# Fitting a helical minibinder to a DUF4309 protein

The surface this binder covers is made mostly of β-strands, edged by loops and short helices, and it mixes aromatic side chains with charged ones. It belongs to a DUF4309 domain-containing protein from Eubacteriales, and the sequence used may be just one domain. The binder is an 80-residue minibinder with three helices. All the structures and effects described here are computed, with predicted complexes judged at their interface rather than measured.

Target sequence: MLNQIMLSAQQGKGINCEFPAETTVIDTVKEKWGEPDKADYVSAAKGTYATYLKHSVVFGFNKGSQIFDVRSYDDSIKQVAMSKVKDVLGTPENAHSFVDEDMLVYKAGEKYQLLFIFPKATQQNPDPQISHYNVFYPEGTVNFMADDPGIKY

Starting binder: GEKLRKARIKVATKALLAVIKLIKENASDEAIDEAQKPLIAALDKLSPGAIQLFQLRLTNAFTRGRPKNLKKKKKKKKNQ

The two are predicted to dock like this:
Amino acid sequence: MLNQIMLSAQQGKGINCEFPAETTVIDTVKEKWGEPDKADYVSAAKGTYATYLKHSVVFGFNKGSQIFDVRSYDDSIKQVAMSKVKDVLGTPENAHSFVDEDMLVYKAGEKYQLLFIFPKATQQNPDPQISHYNVFYPEGTVNFMADDPGIKY
Amino acid sequence: GEKLRKARIKVATKALLAVIKLIKENASDEAIDEAQKPLIAALDKLSPGAIQLFQLRLTNAFTRGRPKNLKKKKKKKKNQ
């Protein structure tokens, strides 16, 4: 399962989602899947996030309607612990603990990132299970730049 | 330098938590949008990588499980 997720992410796709980041505009998704259950413009993120509950997928798209973020909330991954992700996929490119979430970042081909999101590890739950994952196309964001070398996560 | 960067991250974190709290409380779209203004101002002072982390966390709060009936709501947040 995790290896299949990585193979799909290298093509910009979530598992069970035919619409890759980068090359899909949101109108194409609407034509095939209909209107989303909700769409949120998030001003601090300068992106619109369309939720498809039936498919357990959220698409983030930019002003040009280009999808740059494919988020999967599929229940099939929620039994997979953080340690299992590292065992199967190896050392992540980056790992972050931020606010109430942990995140593992994997390079997915030359264009995409595969992000695994977890509840923050605690003493009571030191090896949390996946909440969701993102197939992320960083060049589709208005804030795309290389990380500042002085940033500590 | 490093002291200023940490202070800016603290300000942005406080602003982020305020927005997340309103989302979790199912506050109105208007209240949530207004709370984003101080967050935007705080983010403008951070590096692109730091901004991206804040944005990923914020947007996760929006995309999890909040029921919205689009045809019954009085207003929608504007598209870009």

At the start, the binder's third helix makes most of the contacts, reaching the target's Val42, Tyr49, Arg71, Tyr73 and Glu101, among others. The second helix meets the target's Ser43 and Ala44, and the first touches its Phe98. Each candidate is made from the best design so far, the parent sequence, and compared with it.

## 1. T59M and L70M

Both changes fall in the binder's third helix. Thr59 packs against the target's Val42 and Tyr49 and hydrogen-bonds to its Arg71, while binder Leu70 has no steady partner.

The result is a large predicted loss. Met59 keeps only Tyr49, and Met70 reaches the target's Thr51 and Leu53. Other contacts rearrange too, with binder Asn60 losing its hydrogen bond to the target's Tyr73. Methionine may be too long for threonine's place, though the two changes cannot be separated.

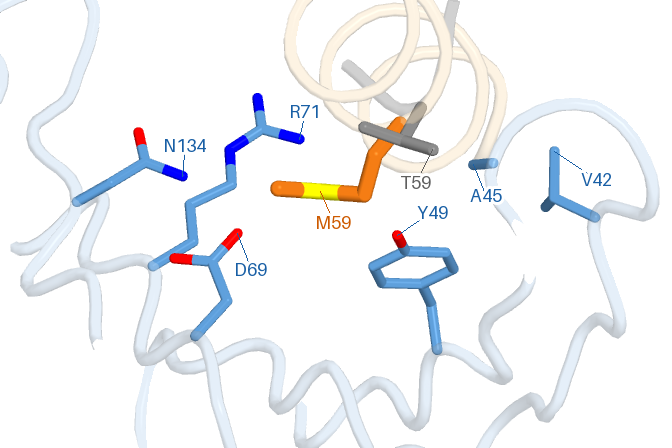
T59M, with the old side chain in gray, the new one in orange and target residues, including Val42, Tyr49 and Arg71, in blue. Dashes in these pictures mark polar contacts in a single prediction; a bond that most other predictions lack is treated as absent in the text.

## 2. A61V

Binder Ala61, in the third helix, has no steady contact with the target. Valine leaves the prediction about level. It finds no partner either, so its extra carbons probably add nothing to the interface.

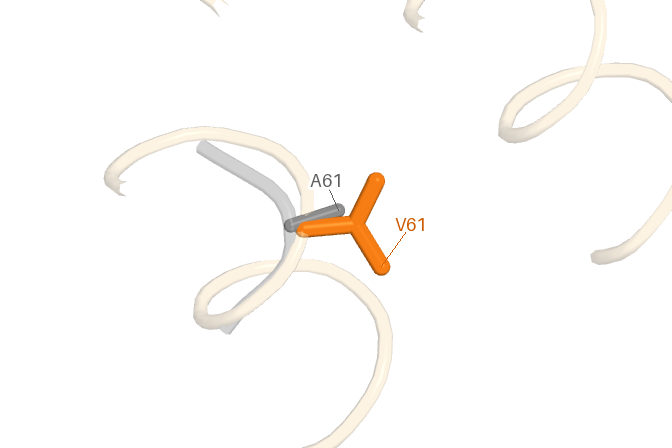
A61V, with no target residue close enough to be drawn.

## 3. T59W and Q80E

Here tryptophan replaces binder Thr59, the neighbor of the target's Val42, Tyr49 and Arg71. Glutamate replaces Gln80, which ends the binder chain and has no regular partner.

This candidate takes a heavy predicted loss, and the complex cannot be modelled with confidence. A bulky indole ring in a space that held threonine is the likelier cause, although the added negative charge is not tested alone.

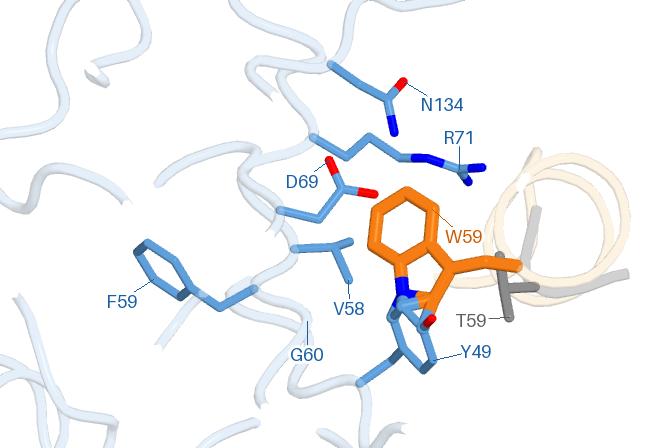
T59W among target residues including Tyr49, Val58 and Arg71.

## 4. R5Q and L58Q

Arg5, in the binder's first helix, only grazes the target's Gly150. Binder Leu58, in the third, rests on the target's Val42.

A large predicted loss follows, with no reliable placement of the binder. A polar amide is a poor partner for valine, which could explain it, but the removal of arginine may also contribute.

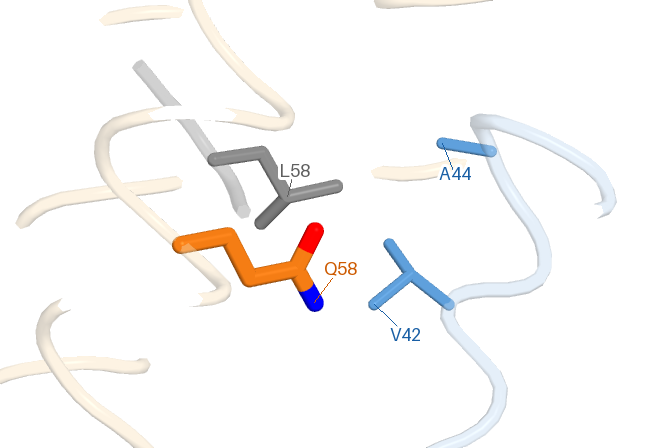
L58Q beside the target's Val42 and Ala44.

## 5. G49N

Binder Gly49, in the third helix, makes no lasting target contact. The predicted outcome is essentially unchanged. Asparagine can form hydrogen bonds, but it settles on no target partner here.

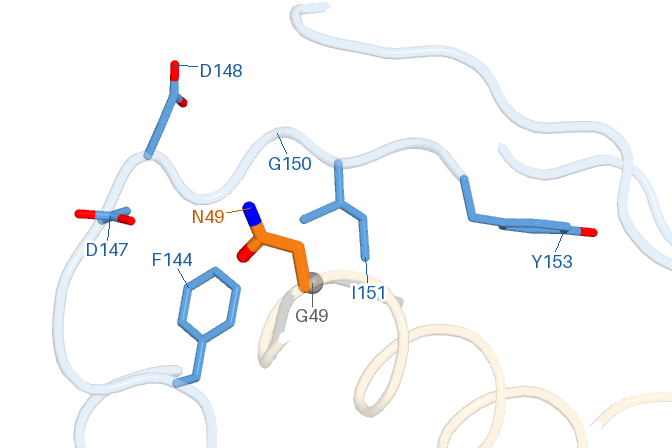
G49N near target residues including Phe144, Asp147 and Asp148.

## 6. N79L

Binder Asn79 sits at the far end of the third helix, without a steady contact. Leucine brings neither a predicted gain nor a loss. It also stays unpartnered, and a new hydrogen bond from binder Arg64 to the target's Ser131 makes no evident difference.

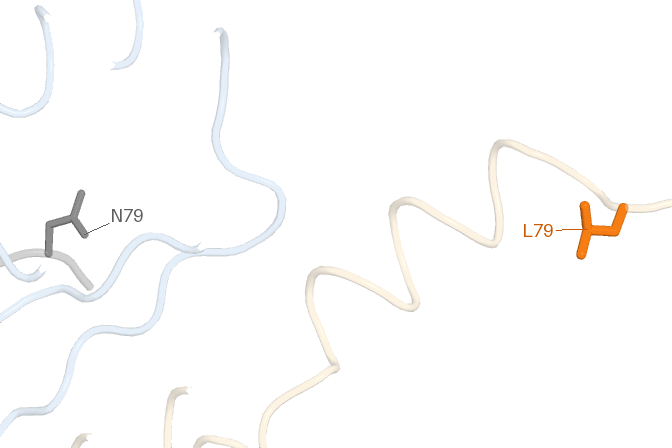
N79L, with the old binder laid onto the new pose and no target residue near enough to draw.

## 7. D33E and T59V

Asp33, in the binder's second helix, has no stable partner. Binder Thr59 still packs on the target's Val42 and Tyr49 and hydrogen-bonds to its Arg71.

Together the changes give a predicted gain, and this candidate becomes the parent sequence. Glu33, one carbon longer than aspartate, hydrogen-bonds to the target's Ser43. Val59 packs against Tyr49 and Arg71 without threonine's hydrogen bonds. Next door, binder Asn60 trades its bond to the target's Tyr73 for bonds to Arg71 and His132, and now packs against Glu101.

Valine has nearly threonine's shape, with a methyl in place of the hydroxyl, so it plausibly fits where larger residues struggle. The credit could belong to either change or both.

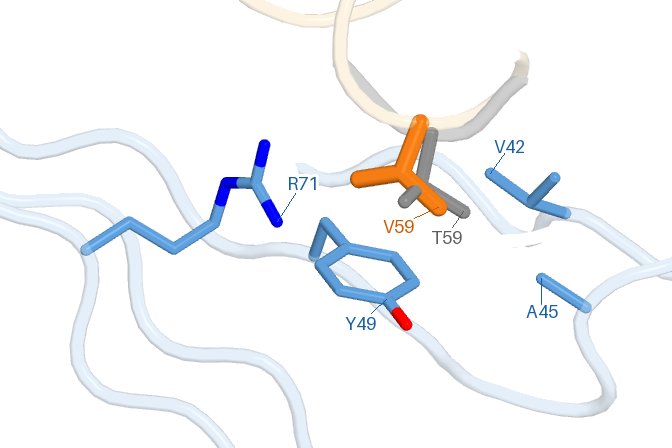
T59V with the target's Val42, Ala45, Tyr49 and Arg71.

## 8. I20R

Ile20 lies in the binder's first helix and has no consistent contact with the target. Arginine here produces a large predicted loss.

Arg20 does form a salt bridge with the target's Glu101, but the binder shifts. Its Val59 leaves the target's Arg71, its Asn60 stops packing on Glu101, and its Thr63 switches its hydrogen bond from the target's Tyr73 to Arg71. The new charge pair seems to cost more than it provides, and isoleucine may also have helped hold the binder's helices together.

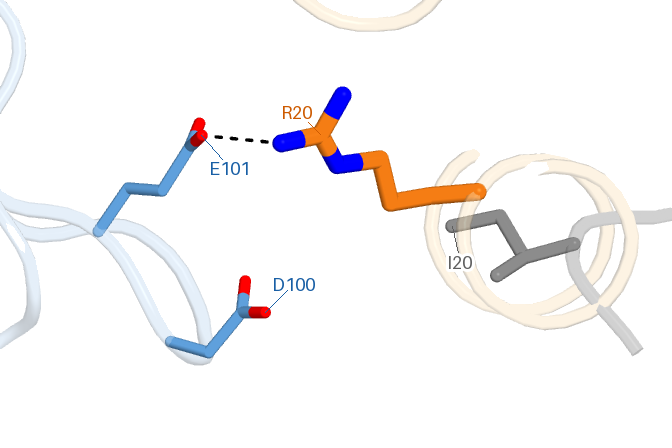
I20R beside the target's Asp100 and Glu101.

## 9. V59I and F62L

In the binder's third helix, Val59 packs on the target's Tyr49 and Arg71, and Phe62 lies against the target's Val42.

Conservative as they look, the changes bring a steep predicted loss and leave the binding arrangement uncertain. Isoleucine's extra carbon may crowd position 59, or leucine may fail to cover the surface that the ring did.

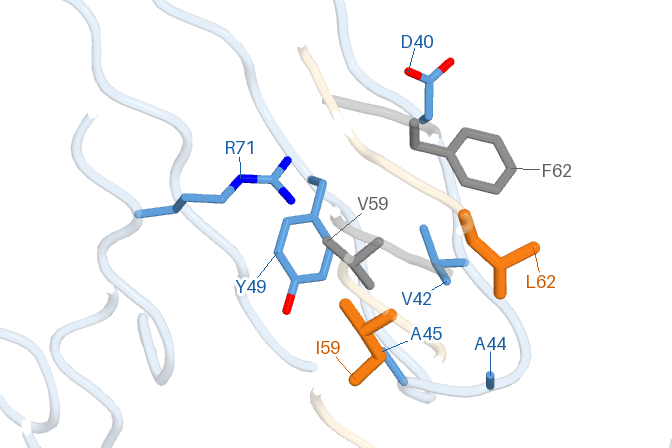
V59I and F62L, with target residues including Val42, Tyr49 and Arg71.

## 10. I40F and F62D

Binder Ile40, in the second helix, packs against the target's Ser43 and Ala44. Binder Phe62 again starts out on the target's Val42.

The predicted loss is large, and no dependable complex emerges. Aspartate would remove a hydrophobic contact and put negative charge near the target's Asp40, while phenylalanine may be too bulky beside Ser43 and Ala44. Either could be responsible.

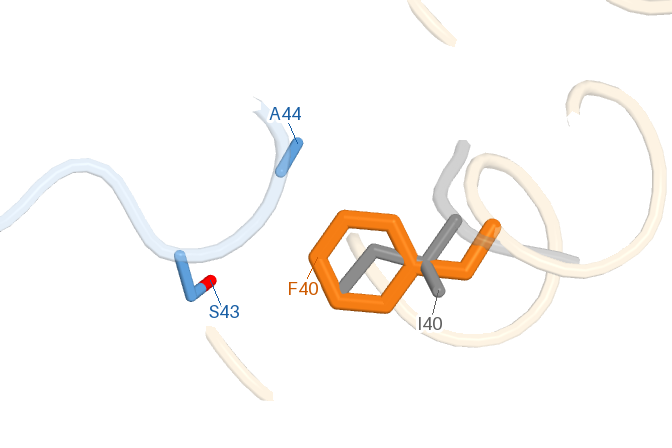
I40F by the target's Ser43 and Ala44, with the variant laid onto the earlier design's pose.

## 11. P67R

Pro67 sits within the binder's third helix and has no steady target partner. Replacing it yields a predicted gain, so Arg67 joins Glu33 and Val59 in the parent sequence.

The arginine packs against the target's Leu53, Val58 and Tyr73, despite the like charge of the target's Lys78 nearby. Further along the helix, binder Leu70 now meets the target's Thr51, and binder Lys74 its Leu53. Arginine's long side chain probably supplies useful packing, and removing a helix-disrupting proline may help this stretch lie against the target.

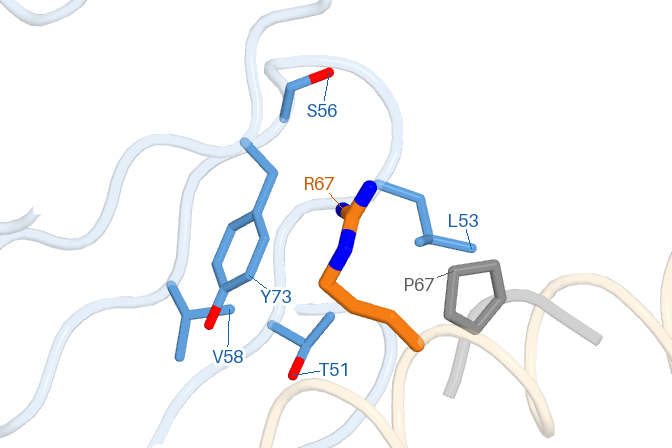
P67R among the target's Thr51, Leu53, Ser56, Val58 and Tyr73.

## 12. L53I

The binder's own Leu53, in the third helix, packs on the target's His96. With isoleucine, the prediction holds steady. The contact survives, suggesting that either branching pattern serves.

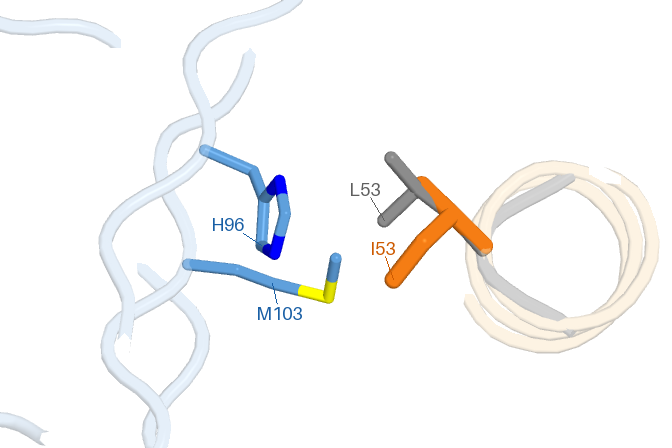
L53I with the target's His96 and Met103.

## 13. R57H

In the current parent sequence, Arg57 of the third helix packs on the target's Phe98. Histidine comes out about even in the prediction.

His57 keeps Phe98, adds packing on the target's Glu101 and Met103, and hydrogen-bonds to Glu101. Binder Leu56 also reaches Met103. The contacts do not explain why these additions bring no gain.

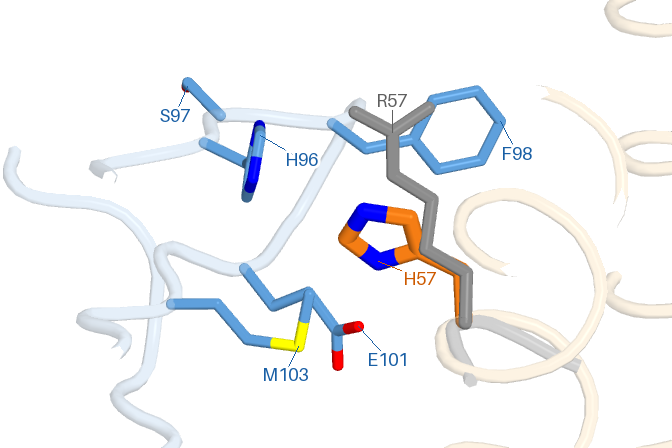
R57H near target residues including Phe98, Glu101 and Met103.

## 14. Q52M and R57L

Binder Gln52, in the third helix, packs on the target's Phe136 and hydrogen-bonds to its Thr141. Binder Arg57 rests on the target's Phe98.

There is no appreciable predicted change. Met52 packs on Thr141, and Leu57 on Phe98 and the target's Met103. Like arginine and histidine, leucine covers Phe98, which may matter more than charge at position 57, though the paired changes could offset each other.

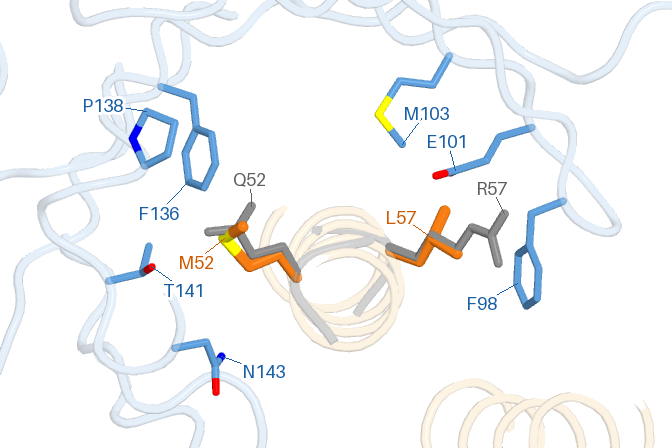
R57L and Q52M, with target residues including Phe98, Met103, Phe136 and Thr141.

## 15. Q52R

This candidate changes only binder Gln52, the partner of the target's Phe136 and Thr141. Its predicted standing is much the same as the parent's.

Arg52 retains a hydrogen bond to Thr141 but gives up Phe136. Binder Arg57 gains salt bridges to the target's Asp100 and Glu101, and binder Leu70 touches its Asp37. Position 52 appears to accept several long, flexible side chains.

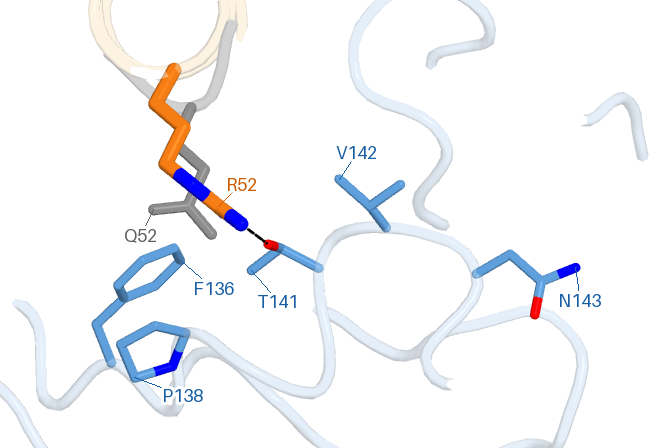
Q52R beside target residues including Phe136, Pro138 and Thr141.

## 16. L16P and Q52N

Leu16, in the binder's first helix, packs on the target's Phe98, while binder Gln52 contacts the target's Phe136 and Thr141.

The pair causes a large predicted loss, with no trustworthy model of the complex. Proline is the stronger suspect, since it could both distort the helix and remove packing on Phe98. Asparagine's shorter reach may also play a part.

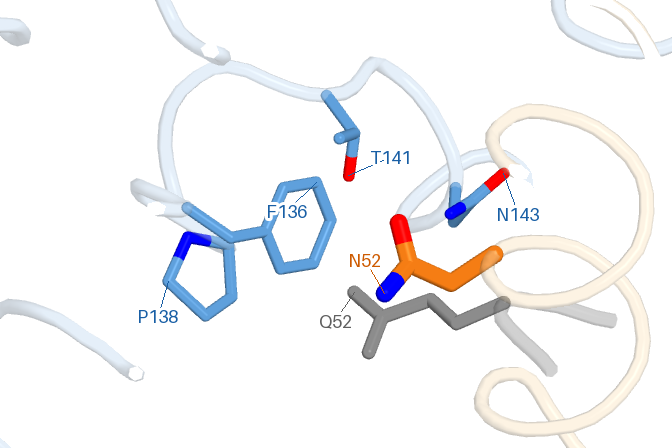
Q52N near the target's Phe136 and Thr141, with the variant laid onto the earlier design's pose.

## The resulting design

The best design is candidate 11, which carries D33E, T59V and P67R. It represents a large predicted gain over the start, and its interface is modelled with confidence.

Final binder: GEKLRKARIKVATKALLAVIKLIKENASDEAIEEAQKPLIAALDKLSPGAIQLFQLRLVNAFTRGRRKNLKKKKKKKKNQ

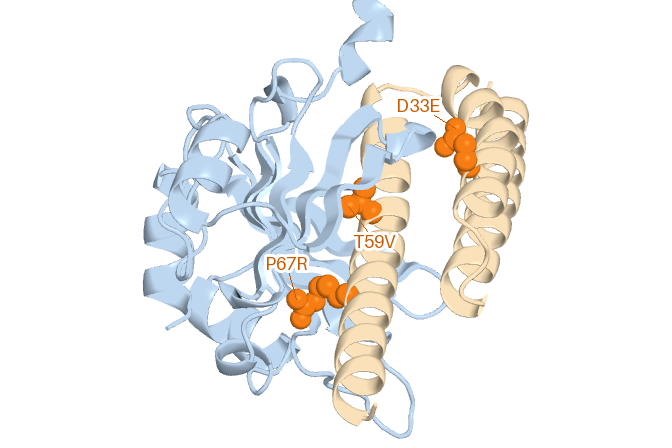
The whole final complex, with the target in pale blue, the binder in pale orange and side chains that differ from the start as orange spheres.

## What this target wants

The predictions favor a third helix laid across the target's strands. At binder position 59, they favor a small, branched side chain against the target's Tyr49 and Arg71. Every larger residue tried there belongs to a large predicted loss, though always alongside another change. Binder Leu58 and Phe62 cover the target's Val42 and look worth keeping, with the same caveat. Binder Asn60 and Thr63 supply hydrogen bonds, the former to the target's Arg71 and Glu101 and the latter to its Tyr73. At position 67, a long arginine packing on the target's Leu53, Val58 and Tyr73 is favored over proline.

On the flanks, the favored design sets Glu33, Gln36 and Ile40 against the target's Ser43 and Ala44, and Leu16 against its Phe98. Binder positions 52, 53 and 57 allow some variety, while the changes tried at 49, 61 and 79 offer no predicted benefit.

The models argue against bulk at position 59, polar replacements over the target's Val42, proline within the contacting helices, and a salt bridge from position 20 that comes at the expense of the central contacts.